The target was a rhodanese-like domain-containing protein from Thermoprotei.

Target sequence: MLIFYPLDLNNIWCYIMSSYIELWDAREVLDLISKGALIIDVRLEAAYAKEHIPGAINIPLKNLEERIEELPRDKPIIVYCTNVDCETSHMAALKLASLGFKNIYRFRPGVKGWEAQGQPVEKSL
Starting binder, a minibinder of 80 residues: SEEEMIRRRIAELERQIAEVSGQRARQLEKMMGKFEAYMARGGHSEEEEREAQRDFRRFKQLTDRLNELKRQKYELIIRL

Here is the predicted structure of the unmutated complex.
């Protein structure tokens, strides 16, 4: 029989330190980038090539752990995917937190919400 | 005008976001301070454990409220 146990203090602390911050406003993303944040598109390469947030690098979620050494640990990291319904960026943010990154943001609206807020996109083609 | 009403609602949401964000930040600072104290003395009581669970639930509630307010603001911004 499985019995639910309440979180102890160590587990509460680990949860807090492994969380991420949601961003909804493109202006907040621009502000963080101006302060040195790295922005990562976690979609597949074809989606990234078609349109992405300016300055974003592409690291698909499935490749994130194997490419972790490319990422700075001392700078904010913003992850995003397609739109408000895309869970891929949630999973990417949790993966980064589990790997010890401490300053993680998820831009919830994705590239589609970025465009909807009047911001330009880039293409790789 | 509809645009003026939307902008007024956005301003109201921005005030609410700032208030809840401050509450969340103070709650986190309190929880971190208590955790550091418990680590320094090497333990905590059963009452302190229950207090930590209540503090954690409030932190999650504030976080969820903050994200909901931000979502509401986003939905208005994209209508402009």
């Amino acid at each position: 029989m499985l019995i639910f146990y309440p979180l102890d203090l160590n587990n509460i602390w680990c949860y807090i330190m492994s969380s991420y911050i949601e961003l909804w406003d493109a202006r907040e993303v621009l502000d963080l980038i101006s302060k040195g944040a790295l922005i990562i598109d976690v979609r597949l390469e074809a989606a990234y090539a078609k349109e992405h947030i300016p300055g974003a690098i592409n690291i698909p979620l499935k490749n994130l752990e194997e490419r972790i050494e490319e990422l700075p640990r001392d700078k904010p990291i913003i992850v995003y995917c397609t739109n408000v319904d895309c869970e891929t960026s949630h999973m990417a943010a949790l993966k980064l937190a589990s790997l010890g990154f401490k300053n993680i943001y998820r831009f919830r609206p994705g590239v589609k919400g970025w465009e909807a807020q009047g911001q330009p996109v880039e293409k790789s083609l | 005008s509809e645009e003026e009403m939307i902008r007024r609602r956005i301003a109201e949401l921005e005030r609410q976001i700032a208030e809840v964000s401050g509450q969340r930040a103070r709650q986190l600072e309190k929880m971190m301070g208590k955790f550091e104290a418990y680590m320094a003395r090497g333990g905590h009581s059963e009452e302190e454990e229950r207090e930590a669970q209540r503090d954690f639930r409030r932190f999650k509630q504030l976080t969820d409220r903050l994200n909901e307010l931000k979502r509401q603001k986003y939905e208005l911004i994209i209508r402009l």

Every structure, contact and ranking below was computed from predicted models; nothing was measured in a laboratory.

## Step 1: Y74F

The swap Y74F, on the binder's second helix, ranked better than the starting design and became the running best. Y74 had packed against the target's W24, P109, G113 and Q117. F74 kept all four and added V84, while the binder's A52 lost its packing on the target's L9. The swap removed only a hydroxyl, so the likely reason is that a purely nonpolar ring suited these largely nonpolar surroundings better.

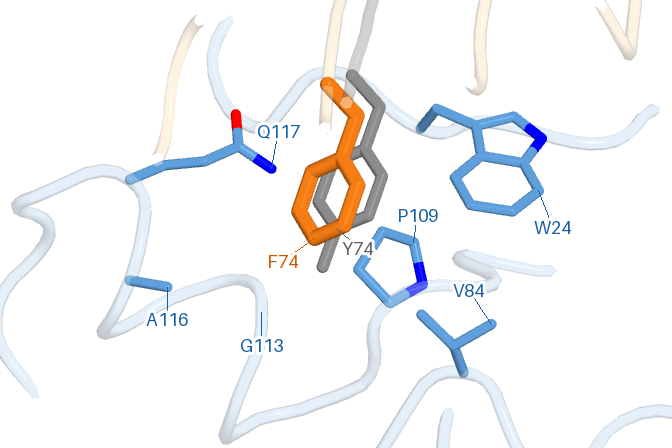
Close-up of Y74F, with the old side chain in gray, the new one in orange and the target's W24, V84, P109, G113, A116 and Q117 in blue. Each close-up shows one of several predicted models, with close polar atoms joined by dashes; the text goes by what most predictions agree on, which may be fewer bonds.

## Step 2: E49N

E49N, also on the second helix, was predicted to be neutral, and the running best stayed as it was. E49 had sat at the fringe of the interface, lightly touching the target's Y5, D8 and L9. N49 was just as marginal, brushing L7, D8 and L9. The swap took a negative charge away from the neighborhood of the target's D8, but a small polar side chain still offered little for L9 to pack against, which may be why nothing changed.

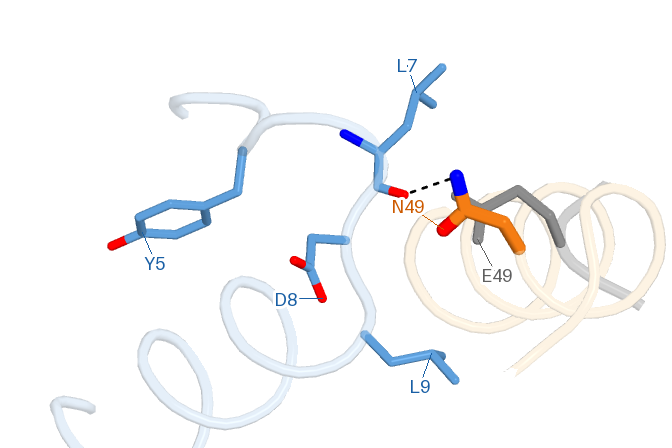
Close-up of E49N beside the target's Y5, L7, D8 and L9.

## Step 3: F56W + K60F + R71L

With F56W, K60F and R71L made together on the second helix, the design ranked far worse, and the running best was kept. Beforehand, F56 had packed on the target's I12 and Y15, K60 had grazed Y15, and R71 had lain against W24. The variant's placement on the target could not be predicted with confidence, so its new contacts can't be read. The three swaps added bulk or removed positive charge, but this step could not say which did the damage.

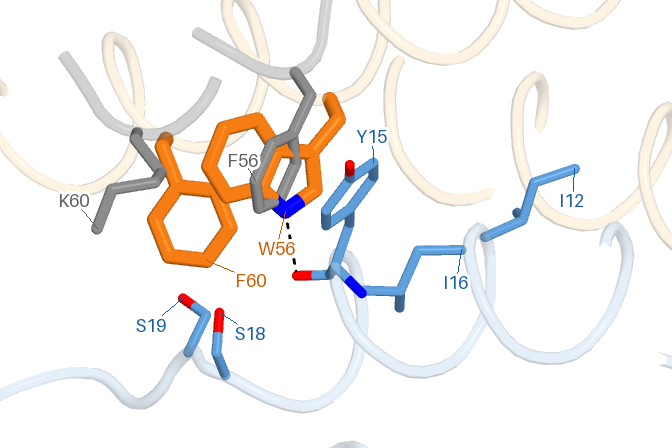
Close-up of F56W and K60F, with the target's I12, Y15, I16, S18 and S19.

## Step 4: K60Q

K60Q, tried alone, made a far poorer predicted binder, so K60 stayed. The lysine had only lightly touched the target's Y15, and Q60 held no lasting contact at all. Elsewhere, the binder's F56 gained packing on I16 and F74 lost V84. Glutamine is shorter than lysine and uncharged, which could explain the lost touch on Y15. It does not account for so large a drop, and the contacts leave that unexplained.

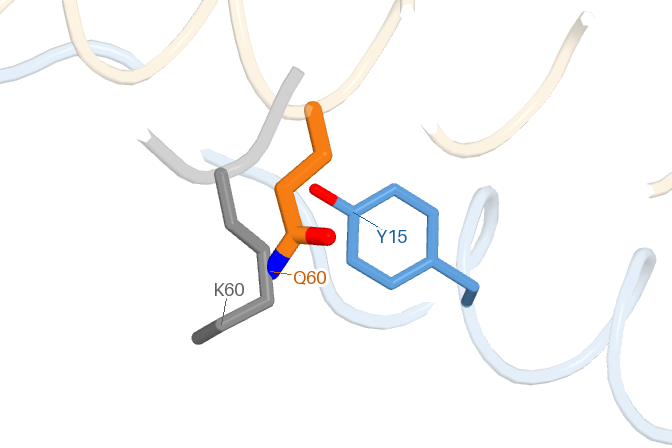
Close-up of K60Q next to the target's Y15.

## Step 5: E14K + H44L + F56L

This step joined E14K on the first helix, H44L in the loop between the helices and F56L on the second helix. The design ranked level with the running best, which was not replaced. E14 had formed a salt bridge with the target's R27; K14, carrying the same charge as R27, made no steady contact. H44 had packed on L9, L44 on I12. Position 56 moved from I12 and Y15 to Y15 and I16. The whole pose shifted: the binder's R24 gained a hydrogen bond with S19 and packing on I21, and M31 reached I16, while K70 lost its contacts with E22 and W24. Gains and losses may simply have offset each other.

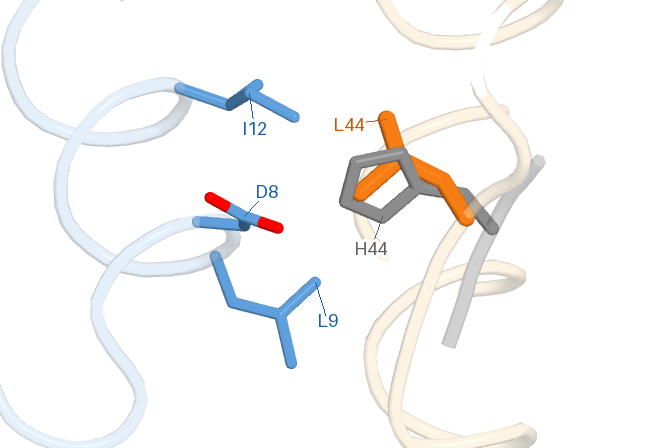
Close-up of H44L, the old binder laid onto the new pose, with the target's D8, L9 and I12.

## Step 6: G43M

G43M, in the binder's loop, left the ranking about where it was, and G43 was retained. The glycine had made only a faint contact with the target's F4, whereas M43 packed on both L2 and F4. Methionine is larger and nonpolar, so the added contact with these two residues was natural. Why it brought no predicted benefit is not evident from the contacts.

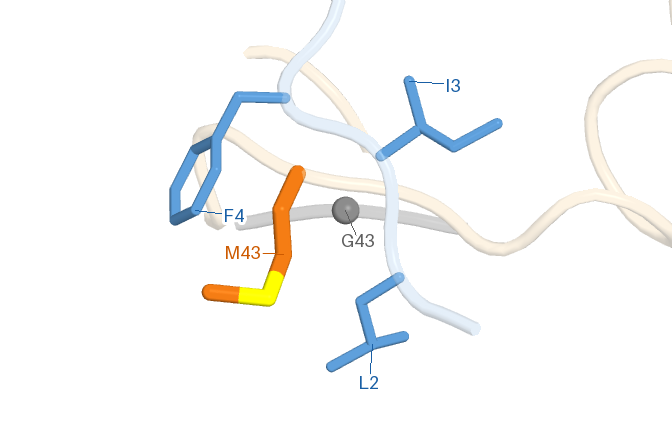
Close-up of G43M near the target's L2, I3 and F4.

## Step 7: K70W + K73Y

K70W and K73Y, two swaps on the second helix, were together predicted to be strongly deleterious, and both lysines stayed. K70 had hydrogen-bonded through its side chain to the backbone of the target's E22 and packed on W24. K73 had paired with D25 in a salt bridge, despite the like charge of R27 close by. The new pose was too uncertain to interpret. A probable factor is charge, since neither tryptophan nor tyrosine could replace the lysine's salt bridge with D25, though the two swaps were not separated.

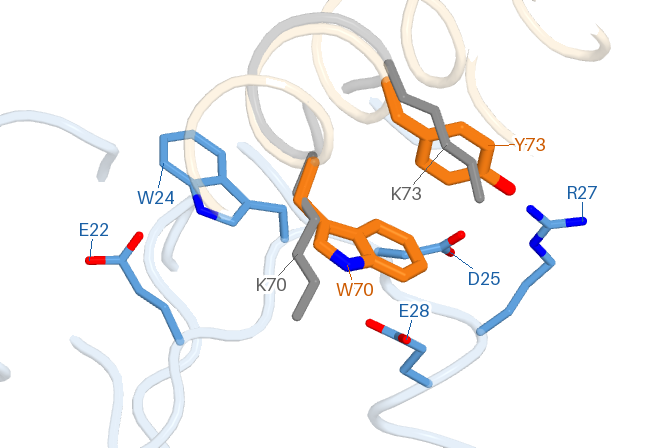
Close-up of K70W and K73Y, the variant laid onto the earlier pose, with the target's E22, W24, D25, R27 and E28.

## Step 8: F74V + I78L

F74V and I78L, near the end of the second helix, gave a design that ranked far worse, so F74 and I78 remained. F74 had packed on the target's W24, V84, P109, G113 and Q117, and I78 on A116. No trustworthy pose emerged for the variant. Valine is much smaller than phenylalanine and has no ring, so it probably could not fill the same space; how much I78L contributed is unknown.

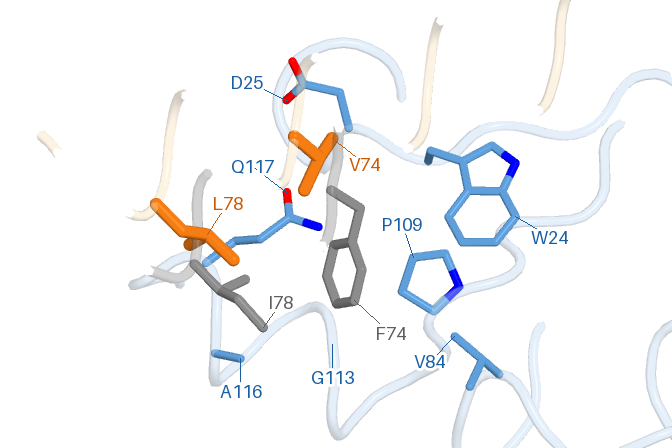
Close-up of F74V and I78L, with the target's W24, D25, V84, P109, G113, A116 and Q117.

## Step 9: Y38D + K60H + R71A

Y38D on the first helix came with K60H and R71A on the second. The combination ranked worse, and the running best held. Y38 had packed on the target's L9, but D38 made no steady contact. H60 left Y15 for S18, packing on it and forming a hydrogen bond, while A71 still packed on W24 as R71 had. The pose shifted, costing F35 its contact with W13, H44 its contact with L9 and F56 its contact with I12. A charged aspartate is a poor match for a nonpolar leucine, which may have contributed, but the swaps were not tested apart here.

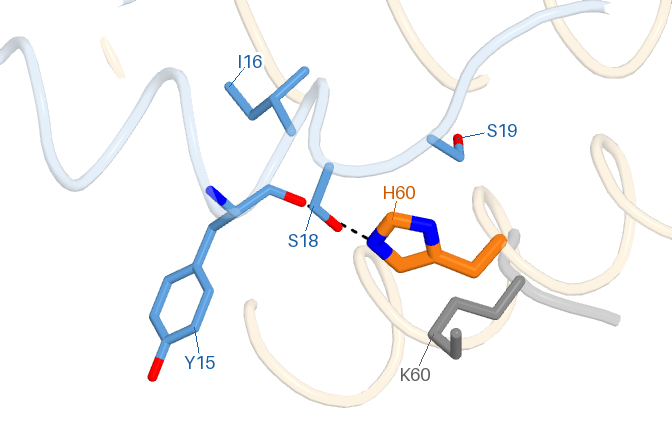
Close-up of K60H around the target's Y15, I16, S18 and S19.

## Step 10: E49L + I77L

E49L and I77L, both on the second helix, together made a better predicted binder, and this version became the running best. Where E49 had hardly touched the target, L49 packed on D8 and L9. I77 had packed on Q117, and L77 packed on D25 instead. The binder's M31 also gained I16, and K60 now packed on Y15. A nonpolar side chain beside L9 is a plausible source of the gain, although I77L could have shared in it.

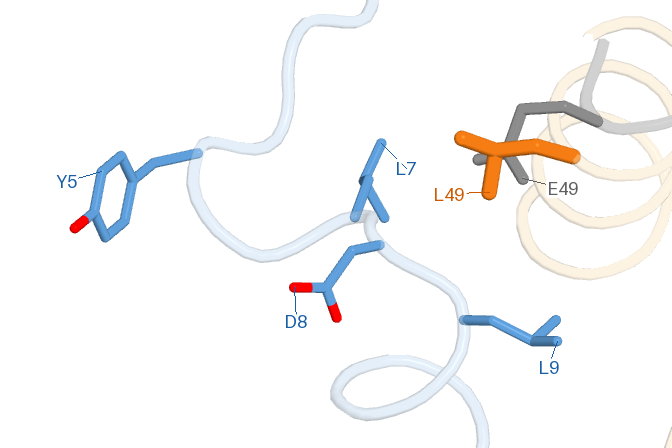
Close-up of E49L at the target's Y5, L7, D8 and L9.

## Step 11: E14V + F35I + L77P

E14V and F35I on the first helix were joined by L77P on the second. The result was a poorer predicted binder, and none of the three was carried forward. E14 lost its salt bridge with the target's R27 when valine took its place. F35 had packed on L9 and W13, I35 on I12 alone. L77 had packed on D25, and P77 had no steady contact. The pose shifted too, with L49 losing D8 and L9, and Q53 losing its hydrogen bond to the backbone of L7. Proline fits poorly within a helix, which may have been part of the problem, but the blame cannot be divided.

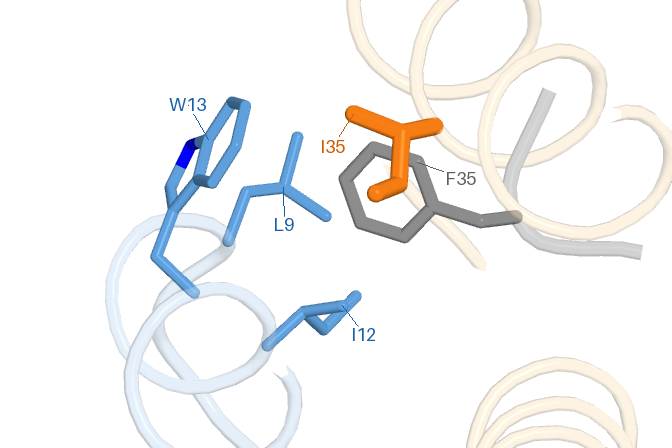
Close-up of F35I facing the target's L9, I12 and W13.

## Step 12: A11R + M31V

A11R and M31V, both on the first helix, were predicted to be neutral as a pair, and the running best was unchanged. Position 11 made no steady contact before or after. M31 had packed on the target's I16, while the shorter V31 only skimmed I12 and I16. At the same time, the binder's L28 moved into packing contact with I16, which may have made up for the weaker touch at position 31.

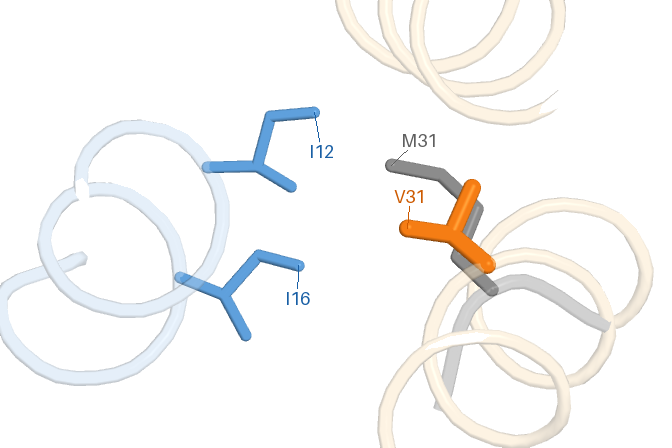
Close-up of M31V by the target's I12 and I16.

## Step 13: L28N + F35Y + F56I

L28N and F35Y on the first helix, with F56I on the second, ranked worse than the running best and were set aside. L28 had lightly touched the target's I16; N28 had no steady contact. F35 had packed on L9 and W13, and Y35 kept only W13. F56 had packed on L7, I12 and Y15, but I56 merely grazed I16. In the shifted pose, L49 also lost L9 and Q53 lost its bond to the backbone of L7. Less nonpolar packing is a reasonable explanation for the set as a whole, not for any one swap.

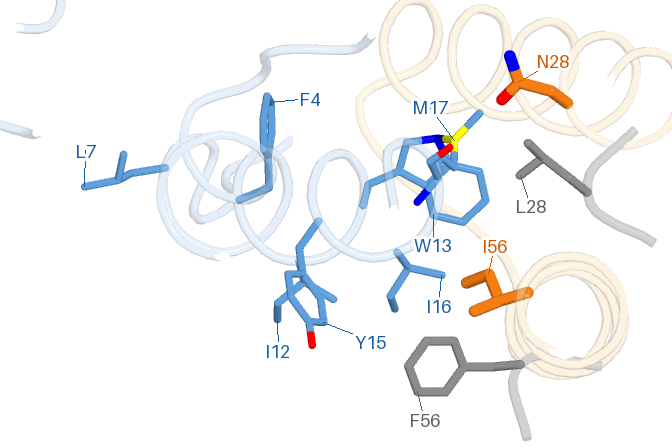
Close-up of F56I and L28N, with the target's F4, L7, I12, W13, Y15, I16 and M17.

## Step 14: Q61R

Q61R, alone on the second helix, ranked about the same, and Q61 was kept for the time being. Neither the glutamine nor the arginine made steady contact with the target, which fits the flat outcome. The only change noted was the binder's L28 gaining packing on I16, and it brought no clear predicted advantage.

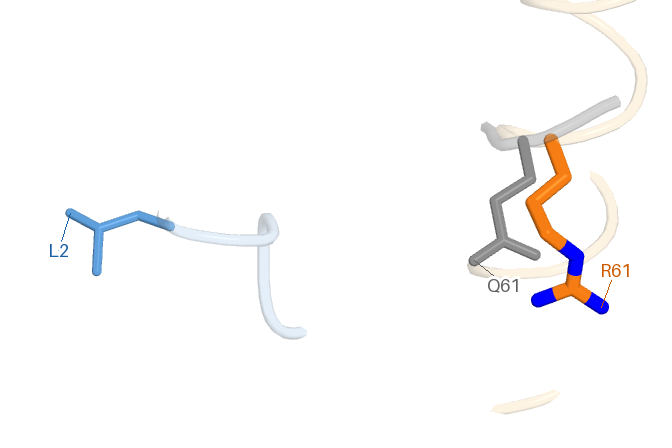
Close-up of Q61R, with the target's L2.

## Step 15: F56L + Q61R

F56L was paired with Q61R on the second helix, and the pair was predicted to be beneficial; both swaps entered the running best. F56 had packed on the target's L7, I12 and Y15, and L56 kept I12 and Y15. R61 again lacked steady contact. Since Q61R alone had been neutral on this same background, the gain pointed to F56L, or to the two acting together. Leucine remained nonpolar, as I12 and Y15 would favor, but the loss of L7 means the contacts do not explain the improvement.

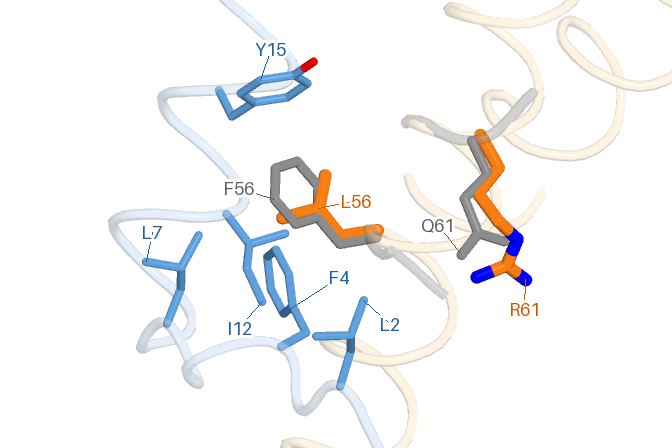
Close-up of F56L and Q61R, with the target's L2, F4, L7, I12 and Y15.

## Step 16: F35H + K73S + I78L

F35H on the first helix was combined with K73S and I78L on the second. This design ranked far worse, and the running best stood. F35 had packed on the target's L9, I12, W13 and I16, but H35 held only W13. S73 could not form the salt bridge K73 had made with D25, and L78 lost the packing I78 had on A116. The pose shifted, and K70 lost both E22 and W24. The loss of a positive charge opposite D25 probably hurt, alongside the reduced packing, but the shares are unknown.

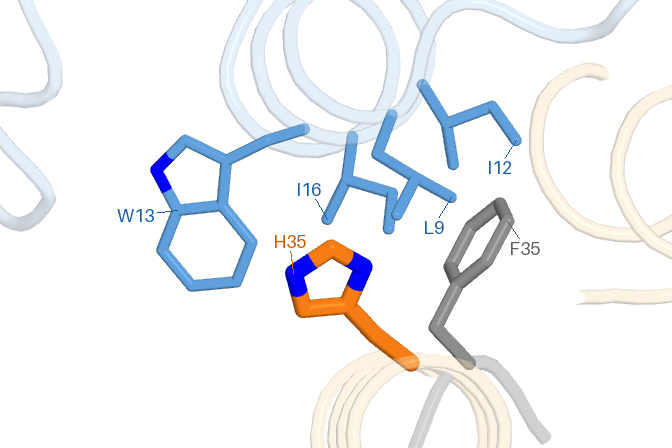
Close-up of F35H among the target's L9, I12, W13 and I16.

## Step 17: Y38R

Y38R, a single swap on the first helix, was a far poorer predicted binder, so Y38 stayed. The tyrosine had packed on the target's L9; R38 found no steady contact. As the pose shifted, L49 also lost L9, and F59 and K60 both lost Y15. New contacts from R24 to I21, and from N67 to the backbones of Y20 and E22, did not compensate. The probable cause is that a charged arginine was a poor substitute for an aromatic ring against nonpolar L9.

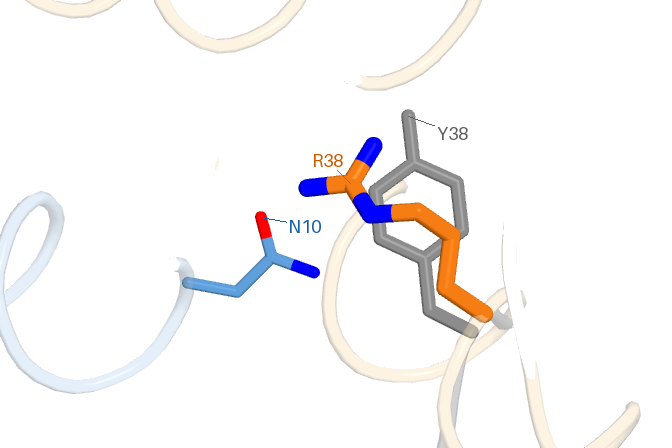
Close-up of Y38R, the old binder laid onto the new pose, with the target's N10.

## Step 18: M32K + A37D + L62I

M32K and A37D on the first helix, plus L62I on the second, ranked better together and became the running best. M32 had barely met the target's I16, whereas K32 packed on W13 and I16. Positions 37 and 62 made no steady contact before or after. E14 regained its salt bridge with R27, and L28 packed on I16. Lysine's long carbon chain can pack against nonpolar groups, a plausible part of the gain, though the three swaps were never separated.

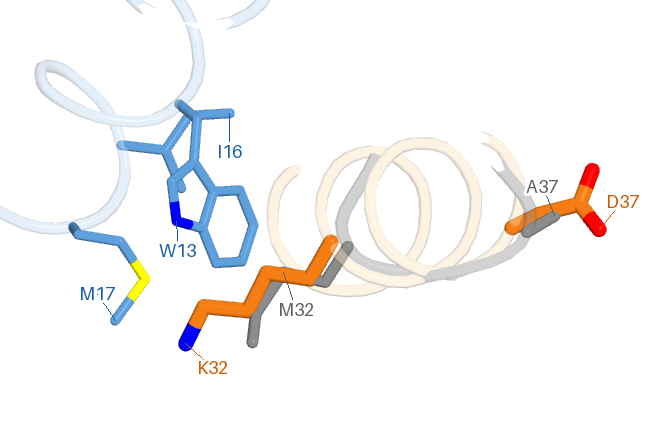
Close-up of M32K and A37D, with the target's W13, I16 and M17.

This last version was the best of the whole series, and it ranked far better than the starting design.

Final binder: SEEEMIRRRIAELERQIAEVSGQRARQLEKMKGKFEDYMARGGHSEEELREAQRDLRRFKRITDRLNELKRQKFELLIRL

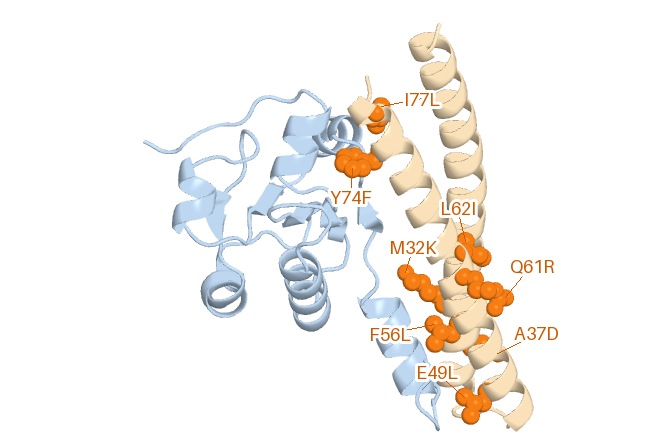
The whole final complex, with the target in pale blue, the binder in pale orange and the side chains that differ from the start as orange spheres.

## What this target wants from a binder

The predictions favored a nonpolar face against the target's helix from L9 to I16. On the binder's first helix, F35 and Y38 supplied aromatic packing. Y38R alone was strongly deleterious, while every swap at F35 came in a losing combination. L28 and M31 added nonpolar contact with I16, and K32 lay against W13 and I16. On the second helix, leucine was favored at 49, beside L9, and at 56, against I12 and Y15. Position 60 favored lysine: K60Q alone was costly, for reasons the contacts did not show.

Around W24, P109, G113 and Q117, the predictions favored phenylalanine at 74, a ring without tyrosine's hydroxyl. I78, against A116, was best left alone, though I78L was tried only in company. Nearby, the predictions favored keeping K73 opposite D25 and K70 beside E22 and W24. Swaps there did badly, but always in combinations.

E14 paired with R27 in the final design, yet losing that pair was tolerated in one combination, so its value remained uncertain. Things to avoid were charged side chains facing L9, the loss of positive charge near D25, and a small side chain in place of the ring at 74. More contact was no guarantee either: G43M gained packing without ranking better.